The target is an RND transporter from Pseudomonadota, possibly a single domain of it.

Target sequence: MKAINTTLQAAILAAAFLAGAPAMADHDGHGQQAMSVVADTADGEIKKVDKPSGKLTIKHGELKNLGMGAMTMVFRVKDAAMLDKVKAGDKVRFTVENANGAMTVTAIEVAK

Starting nanobody (VHH) binder, numbered sequentially along the chain: EVQLVESGGGLVQAGGSLRLSCVASGITSYTFNGAWYRQPPGNERDWVATILGDSTYYADSVKGRFTVSRDNAKNTLYLQMNSLEPEDTATYYCWDRLFSIWGQGTLVTVSS

Predicted complex (target, then binder):
Amino acid sequence: MKAINTTLQAAILAAAFLAGAPAMADHDGHGQQAMSVVADTADGEIKKVDKPSGKLTIKHGELKNLGMGAMTMVFRVKDAAMLDKVKAGDKVRFTVENANGAMTVTAIEVAK
Amino acid sequence: EVQLVESGGGLVQAGGSLRLSCVASGITSYTFNGAWYRQPPGNERDWVATILGDSTYYADSVKGRFTVSRDNAKNTLYLQMNSLEPEDTATYYCWDRLFSIWGQGTLVTVSS
């Protein structure tokens, strides 16, 4: 009956550095309730940069780790400096994290 | 071992409705984050809908007609399909993000 803990921890640990590994919930007890961060990487095209709001609209390819097909959606950015690296029309490769449904771009670069 | 079992498929006339269920067995205390995909006969698998946390996402072809939802007490993911069209004919698969596993599929046939 512990398959969730084992598989979830293994999948998260395999997909991330040690960020998921140090937070093995079965040892901590308290304060480690948000262990459902999932990271994914995709190619996309920037459709809009909203610097005042800290957001990017990206037409992106499949996000397999999130079980999501290609679509256009709005993402928050982790670091506002990312908004200065891109413009509408740019082809990009980006990493997104999902935490409790919140989508945040954590890395982005213009693809050639 | 966690397994996914889809049910609720069948033959339905165009304009009709079906509700698909996907039960995750071998697990307790689970918030089902996952997706529905479909594979039309002789075609590639297509993404249909995704639920992550409190957020839902839909392919353009099913928006407004299909609703994904969950019941955590039953470890079940649902797909409510309304206003069905012949092009919705496919084997429908559920996918669980935590374990990265697929169900066996349930066939939906929509007749004109």

All structures and binding effects described here are computed, and only experiments could confirm them.

### Step 1: Thr50Ser

Thr50Ser, in the binder's CDR2, is disfavored by the calculation. Thr50 hydrogen-bonds to the backbone of target Gly67 and packs against that residue, whereas the serine variant cannot be placed reliably on the target. Serine keeps the hydroxyl but lacks the methyl group, which may help fill the space beside the glycine or orient the hydrogen bond.

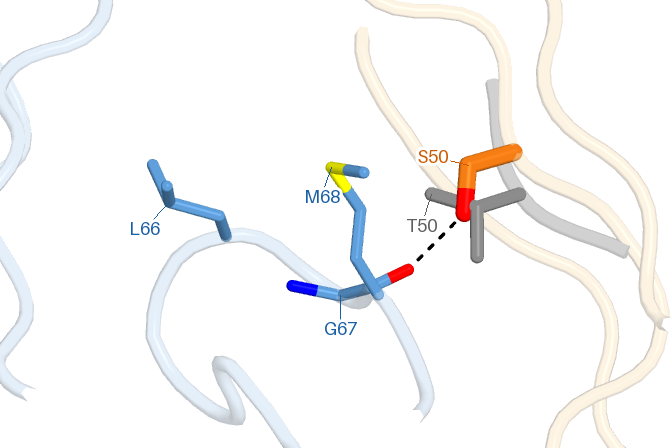
Thr50Ser beside target Leu66, Gly67 and Met68, with the old side chain in gray, the new one in orange and target residues in blue. Only one of the repeated predictions is pictured each time, with dashes for its possible hydrogen bonds; the text follows the consensus of the predictions, so the two can differ.

### Step 2: Tyr30Glu

The CDR1 mutation Tyr30Glu is inferior by the score to the starting design, which remains the current lead. Neither the aromatic ring nor the acidic side chain makes a lasting contact with the target. The binder shifts position, but the contacts do not explain the decline.

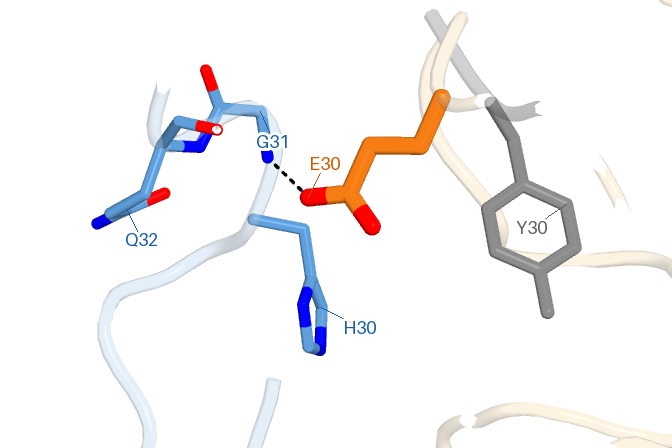
Tyr30Glu near target His30, Gly31 and Gln32, with the old binder superimposed on the new pose.

### Step 3: Gly26Met

The calculation disfavors Gly26Met, also in CDR1. Gly26 has no persistent target contact, yet the variant's binding mode is uncertain. Glycine permits backbone angles that methionine does not, so the effect may act through loop shape.

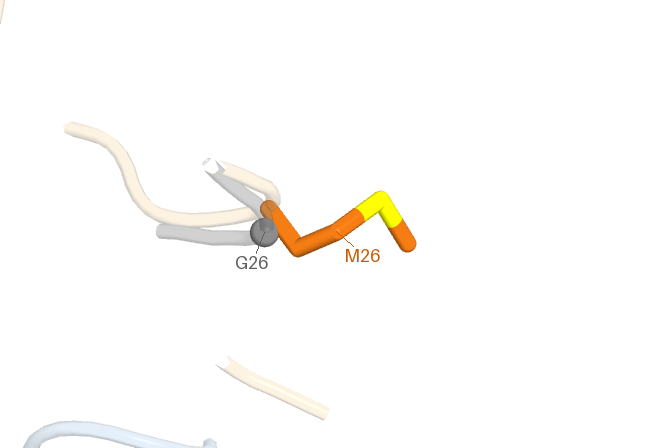
Gly26Met overlaid on the earlier pose, with no target residue near enough to draw.

### Step 4: Ala35His, Ser55Gln, Tyr57Met

Ala35His in CDR1, with Ser55Gln and Tyr57Met in CDR2, is strongly disfavored. In the current lead, Ala35 lies against target Gly67, Ser55 grazes target Gly101, and Tyr57 rests on target Met68, Met71, Met73 and Met103. No dependable complex emerges for the variant. Histidine may crowd the glycine, and the methionine cluster loses a flat aromatic partner, but these effects cannot be separated.

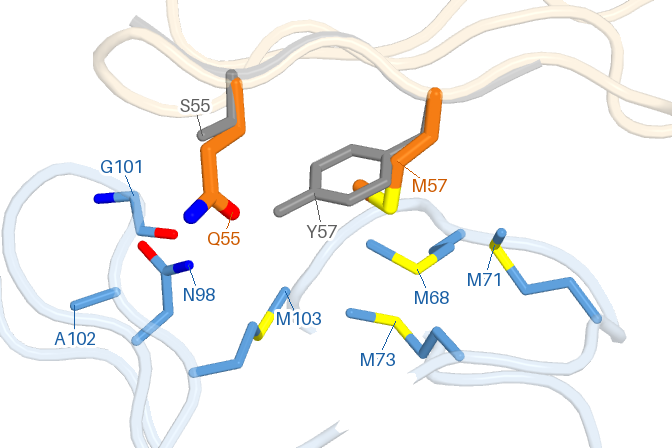
Tyr57Met and Ser55Gln overlaid on the earlier pose, near target Met68, Met71, Met73, Gly101 and Met103.

### Step 5: Ile27Asp, Thr50Leu, Leu98Phe

Combining Ile27Asp (CDR1), Thr50Leu (CDR2) and Leu98Phe (CDR3) gives a far inferior score. Of the original residues, only Thr50 consistently touches the target, and the variant's placement is unresolved. Leucine is larger and has no hydroxyl to offer target Gly67, making it a plausible but unproven cause.

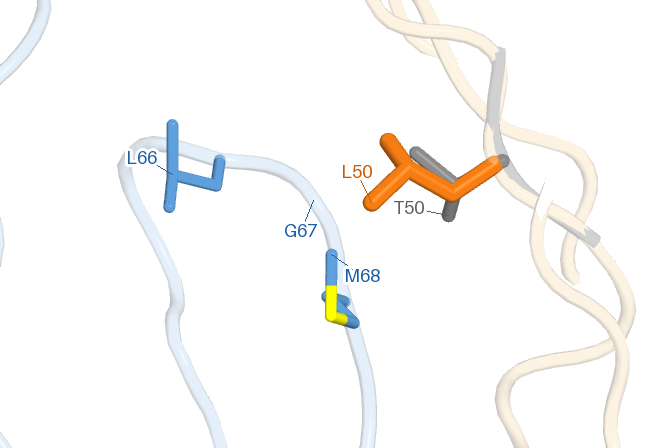
Thr50Leu overlaid on the earlier pose, beside target Leu66, Gly67 and Met68.

### Step 6: Ser29Tyr, Tyr30Arg, Phe99Asn

Ser29Tyr and Tyr30Arg in CDR1, together with Phe99Asn in CDR3, are disfavored. None of the replaced residues has a stable target contact, and the variant is not docked with confidence. The contacts offer no explanation.

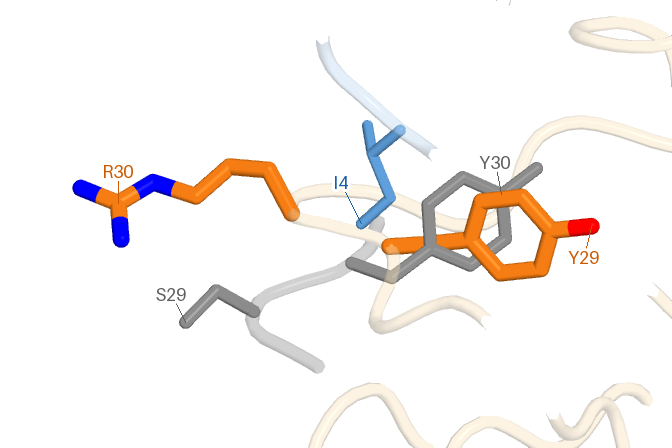
Tyr30Arg and Ser29Tyr overlaid on the earlier pose, near target Ile4.

### Step 7: Leu52Phe, Phe99Ile

By the score, Leu52Phe in CDR2 with Phe99Ile in CDR3 is much inferior to the current lead. Leu52 makes a hydrophobic contact with target Leu66, while Phe99 makes no regular contact. The variant's orientation is uncertain. A rigid ring may fit poorly where leucine sat, although Ile99 could also contribute.

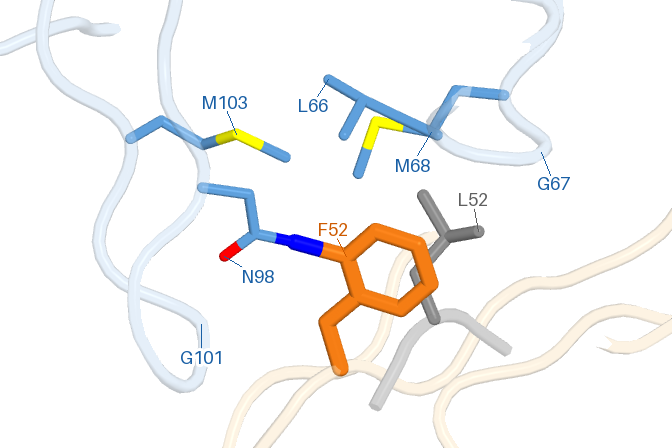
Leu52Phe among target Leu66, Gly67, Met68, Asn98, Gly101 and Met103.

### Step 8: Ile27Met, Thr50Tyr, Arg97Leu

The calculation strongly disfavors the set of Ile27Met (CDR1), Thr50Tyr (CDR2) and Arg97Leu (CDR3). In the current lead, Ile27 has no lasting contact, Thr50 bonds to target Gly67, and Arg97 leans on target Val38. The variant yields no trustworthy pose. Tyrosine may be too bulky for such a close approach to the target backbone, but it is not tested alone.

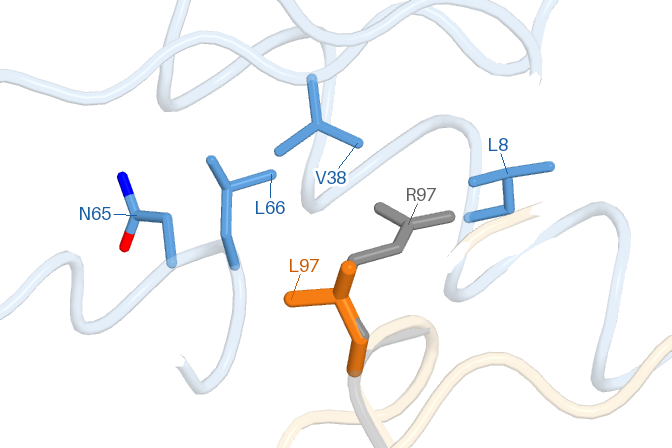
Arg97Leu overlaid on the earlier pose, near target Leu8, Val38, Asn65 and Leu66.

### Step 9: Ala35Leu, Thr50Val, Arg97Tyr

Ala35Leu, Thr50Val and Arg97Tyr, one in each CDR, are together far inferior by the score. Ala35 and Thr50 both meet target Gly67, and Arg97 meets target Val38, but the new contacts cannot be assigned. Leucine adds bulk beside the glycine, and valine keeps threonine's shape without its hydroxyl. Either could matter, as could the ring at position 97.

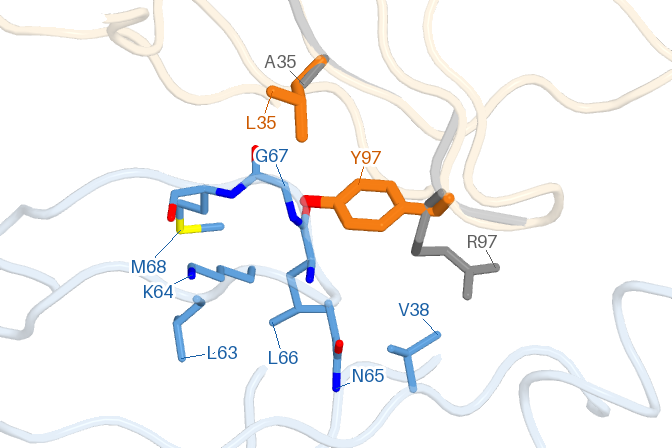
Arg97Tyr and Ala35Leu overlaid on the earlier pose, near target Val38 and the stretch from Leu63 to Met68.

### Step 10: Thr50Ser, Tyr57Phe, Arg97Ile

Thr50Ser and Tyr57Phe in CDR2, with Arg97Ile in CDR3, are disfavored by a wide margin. The original residues contact target Gly67, the methionine cluster and Val38, respectively, and the variant again lacks a well-defined pose. Thr50Ser is unfavorable on its own, so this result says little about the hydroxyl of Tyr57 or isoleucine at 97.

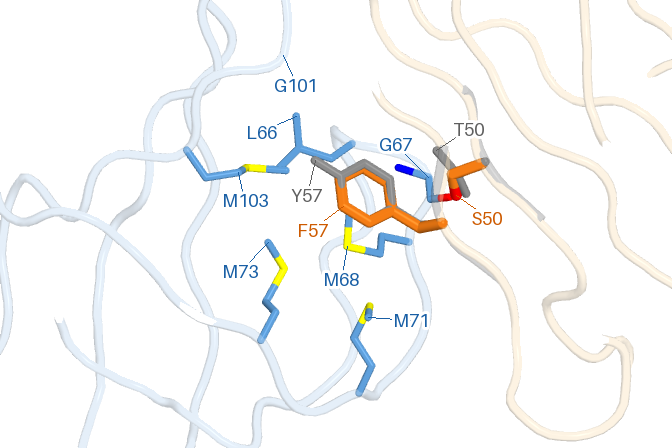
Tyr57Phe and Thr50Ser overlaid on the earlier pose, near target Gly67, Met68, Met71, Met73 and Met103.

### Step 11: Ser55Gln, Ser100Lys

Ser55Gln in CDR2 with Ser100Lys in CDR3 is favored by the calculation, and the variant becomes the current lead. Gln55 grazes target Gly101, as serine did. Lys100 just reaches target Asn65, whereas Ser100 had no consistent partner. The binder shifts, and its Thr50 gains contact with target Met68. The longer polar side chains may suit the edge of the interface, though neither can be credited individually.

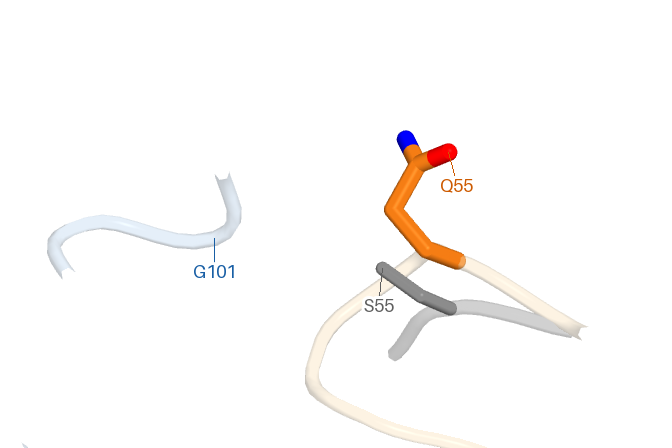
Ser55Gln beside target Gly101.

### Step 12: Arg97Thr

Arg97Thr, in CDR3, is far superior by the score and is carried forward. In the preceding lead, Arg97 touches target Val38 and Leu66, while threonine touches only Leu66. Two hydrogen bonds appear elsewhere, from binder Asn33 to target Asn100 and from binder Trp95 to the backbone of target Asn65. Trp95 also moves its packing from Leu66 to Asn65. Binder Thr50 and Tyr57 lose their contacts with target Met68 and Met103, respectively. Removing the long, charged side chain probably lets the binder settle against the target loops, with the new bonds outweighing the lost packing.

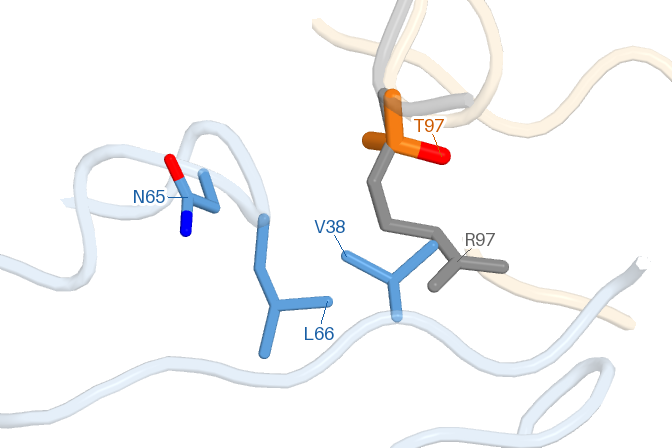
Arg97Thr near target Val38, Asn65 and Leu66, with the old binder superimposed on the new pose.

### Step 13: Gly53Leu

The CDR2 mutation Gly53Leu is strongly disfavored. Gly53 only brushes target Asn100 and Gly101, whereas leucine presses against both. The binder is displaced and loses both hydrogen bonds gained in step 12, along with the contact between its Lys100 and target Asn65. The added side chain seems to act as a wedge, so more local contact comes at the expense of the overall fit.

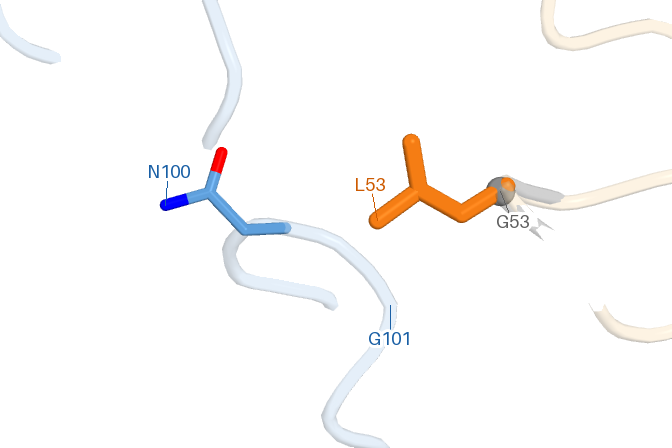
Gly53Leu against target Asn100 and Gly101, with the old binder superimposed on the new pose.

### Step 14: Trp95His

Trp95His, in CDR3, gives a much inferior score. Tryptophan both packs against target Asn65 and bonds to its backbone, while histidine only skims target Lys64 and Gly67. The pose changes, and binder Asn33 loses its bond to target Asn100. Binder Trp47 gains contact with target Met71, and binder Lys100 bonds to the Asn65 backbone, but these do not compensate. The smaller ring apparently cannot match the reach and surface of the indole.

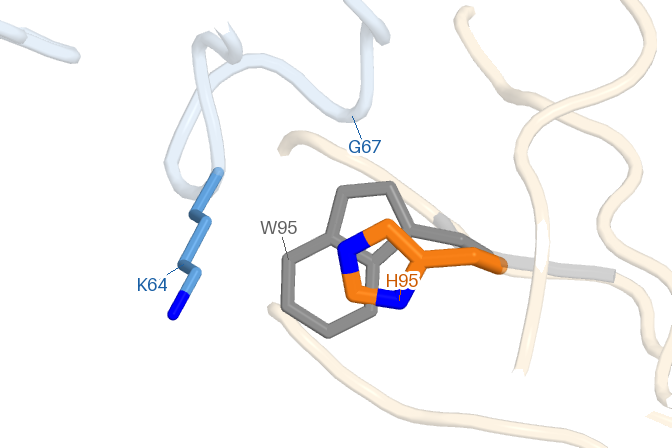
Trp95His near target Lys64 and Gly67, with the old binder superimposed on the new pose.

### Step 15: Gln55Ser, Thr97Lys

The calculation heavily disfavors Gln55Ser in CDR2 paired with Thr97Lys in CDR3. Position 55 stays in faint contact with target Gly101, and Lys97 reaches target Val38 as well as Leu66, as arginine did. The binder shifts, its Trp95 moves from target Asn65 to Leu66 and Gly67, and both hydrogen bonds from step 12 disappear. This near reversal points to the long, basic residue at 97, although Ser55 may share responsibility.

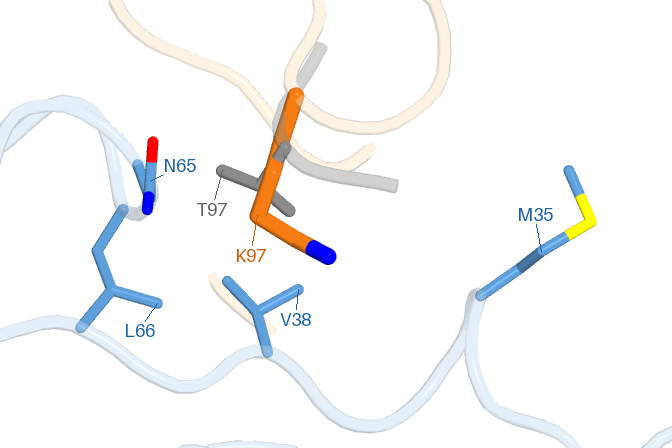
Thr97Lys near target Met35, Val38, Asn65 and Leu66.

### Step 16: Ile27Asp, Tyr30Arg, Leu98Glu

Ile27Asp and Tyr30Arg in CDR1, with Leu98Glu in CDR3, are superior by the score, and all three enter the current lead. Only Leu98 touched the target, lightly at Ser36, and none of the new residues makes a persistent contact. Framework Trp47 of the binder gains packing against target Met71. Charged residues may suit these peripheral positions better than hydrophobic ones, but the contacts explain little. Asp27 and Arg30 also appeared in the disfavored sets of steps 5 and 6, which shows why a combined result cannot be assigned to each member.

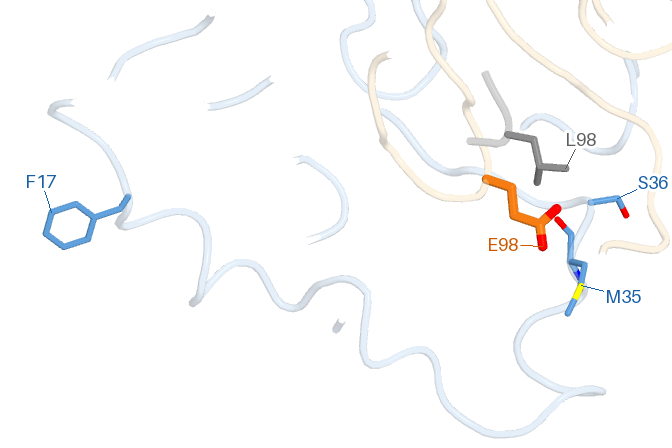
Leu98Glu near target Phe17, Met35 and Ser36.

### Step 17: Phe99Glu, Lys100Met

The CDR3 pair Phe99Glu and Lys100Met is strongly disfavored. Position 99 has no steady partner before or after, and methionine keeps lysine's packing against target Asn65. Binder Thr97 gains contact with target Val38 and a bond to the backbone of target Leu66, but binder Trp47 and Leu52 lose their contacts with target Met71 and Leu66, respectively. Lost hydrophobic packing or a more negative CDR3 could be responsible.

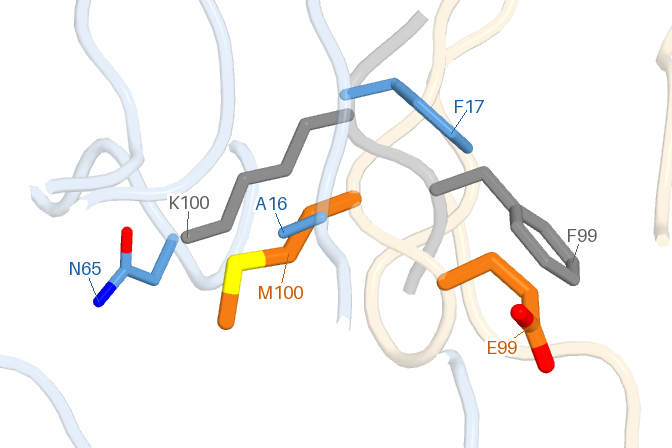
Lys100Met and Phe99Glu near target Ala16, Phe17 and Asn65.

### Step 18: Lys100Ile

Lys100Ile alone, in CDR3, is far inferior by the score. Lys100 lies against target Asn65, whereas the isoleucine variant has no reliable placement. A branched hydrophobic side chain may suit this polar neighbor less well than a long, flexible, charged one.

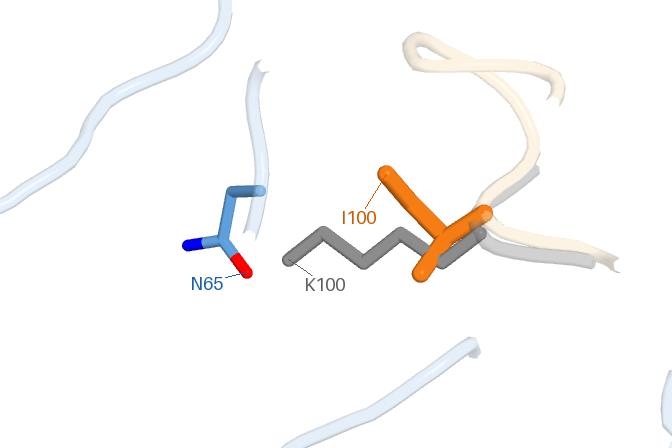
Lys100Ile overlaid on the earlier pose, beside target Asn65.

### The resulting design

The best design overall is that of step 16, carrying Ile27Asp, Tyr30Arg, Ser55Gln, Arg97Thr, Leu98Glu and Ser100Lys. It is far superior to the start by the score, and its interface is predicted with confidence.

Final sequence: EVQLVESGGGLVQAGGSLRLSCVASGDTSRTFNGAWYRQPPGNERDWVATILGDQTYYADSVKGRFTVSRDNAKNTLYLQMNSLEPEDTATYYCWDTEFKIWGQGTLVTVSS

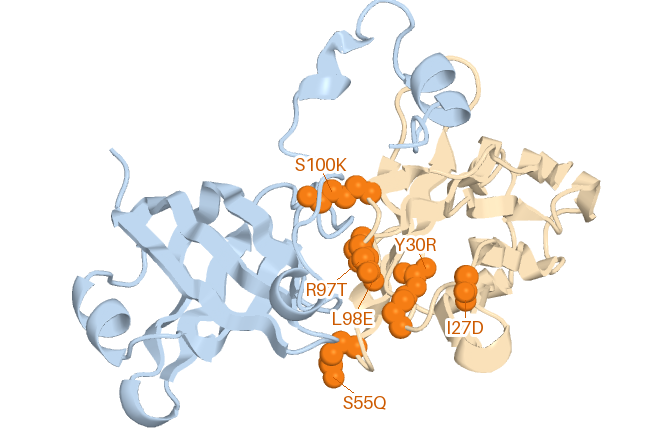
The final complex, with the target in pale blue, the binder in pale orange and side chains that differ from the start as orange spheres.

The predictions favor a binder that fits closely around the target loop from Asn65 to Gly69 and recognizes its backbone. Binder Trp47 and Thr50 hydrogen-bond to target Gly67, framework Tyr37 to target Met68, and Trp95 to target Asn65, while the small Ala35 sits against Gly67. Threonine is preferred to serine at 50, and tryptophan to histidine at 95. The adjacent hydrophobic surface is met by binder Tyr57 on target Met68, Met71, Met73 and Met103, by Trp47 on Met68 and Met71, and by Leu52 and Thr97 on Leu66.

At the edges, the predictions favor binder Asn33 bonding to target Asn100, Gln55 beside target Gly101, Lys100 against target Asn65, and glycine at 53 to leave room. The clearest single gain comes from the short threonine at 97. The calculations argue against long, basic side chains there, bulk at 53, hydrophobic replacements for Lys100 and methionine in place of Gly26. Larger residues at 35, 50 and 52 also fare poorly, although they are tested only in combinations. Added contacts are not favored here when they cost the hydrogen bonds to target Asn65 and Asn100.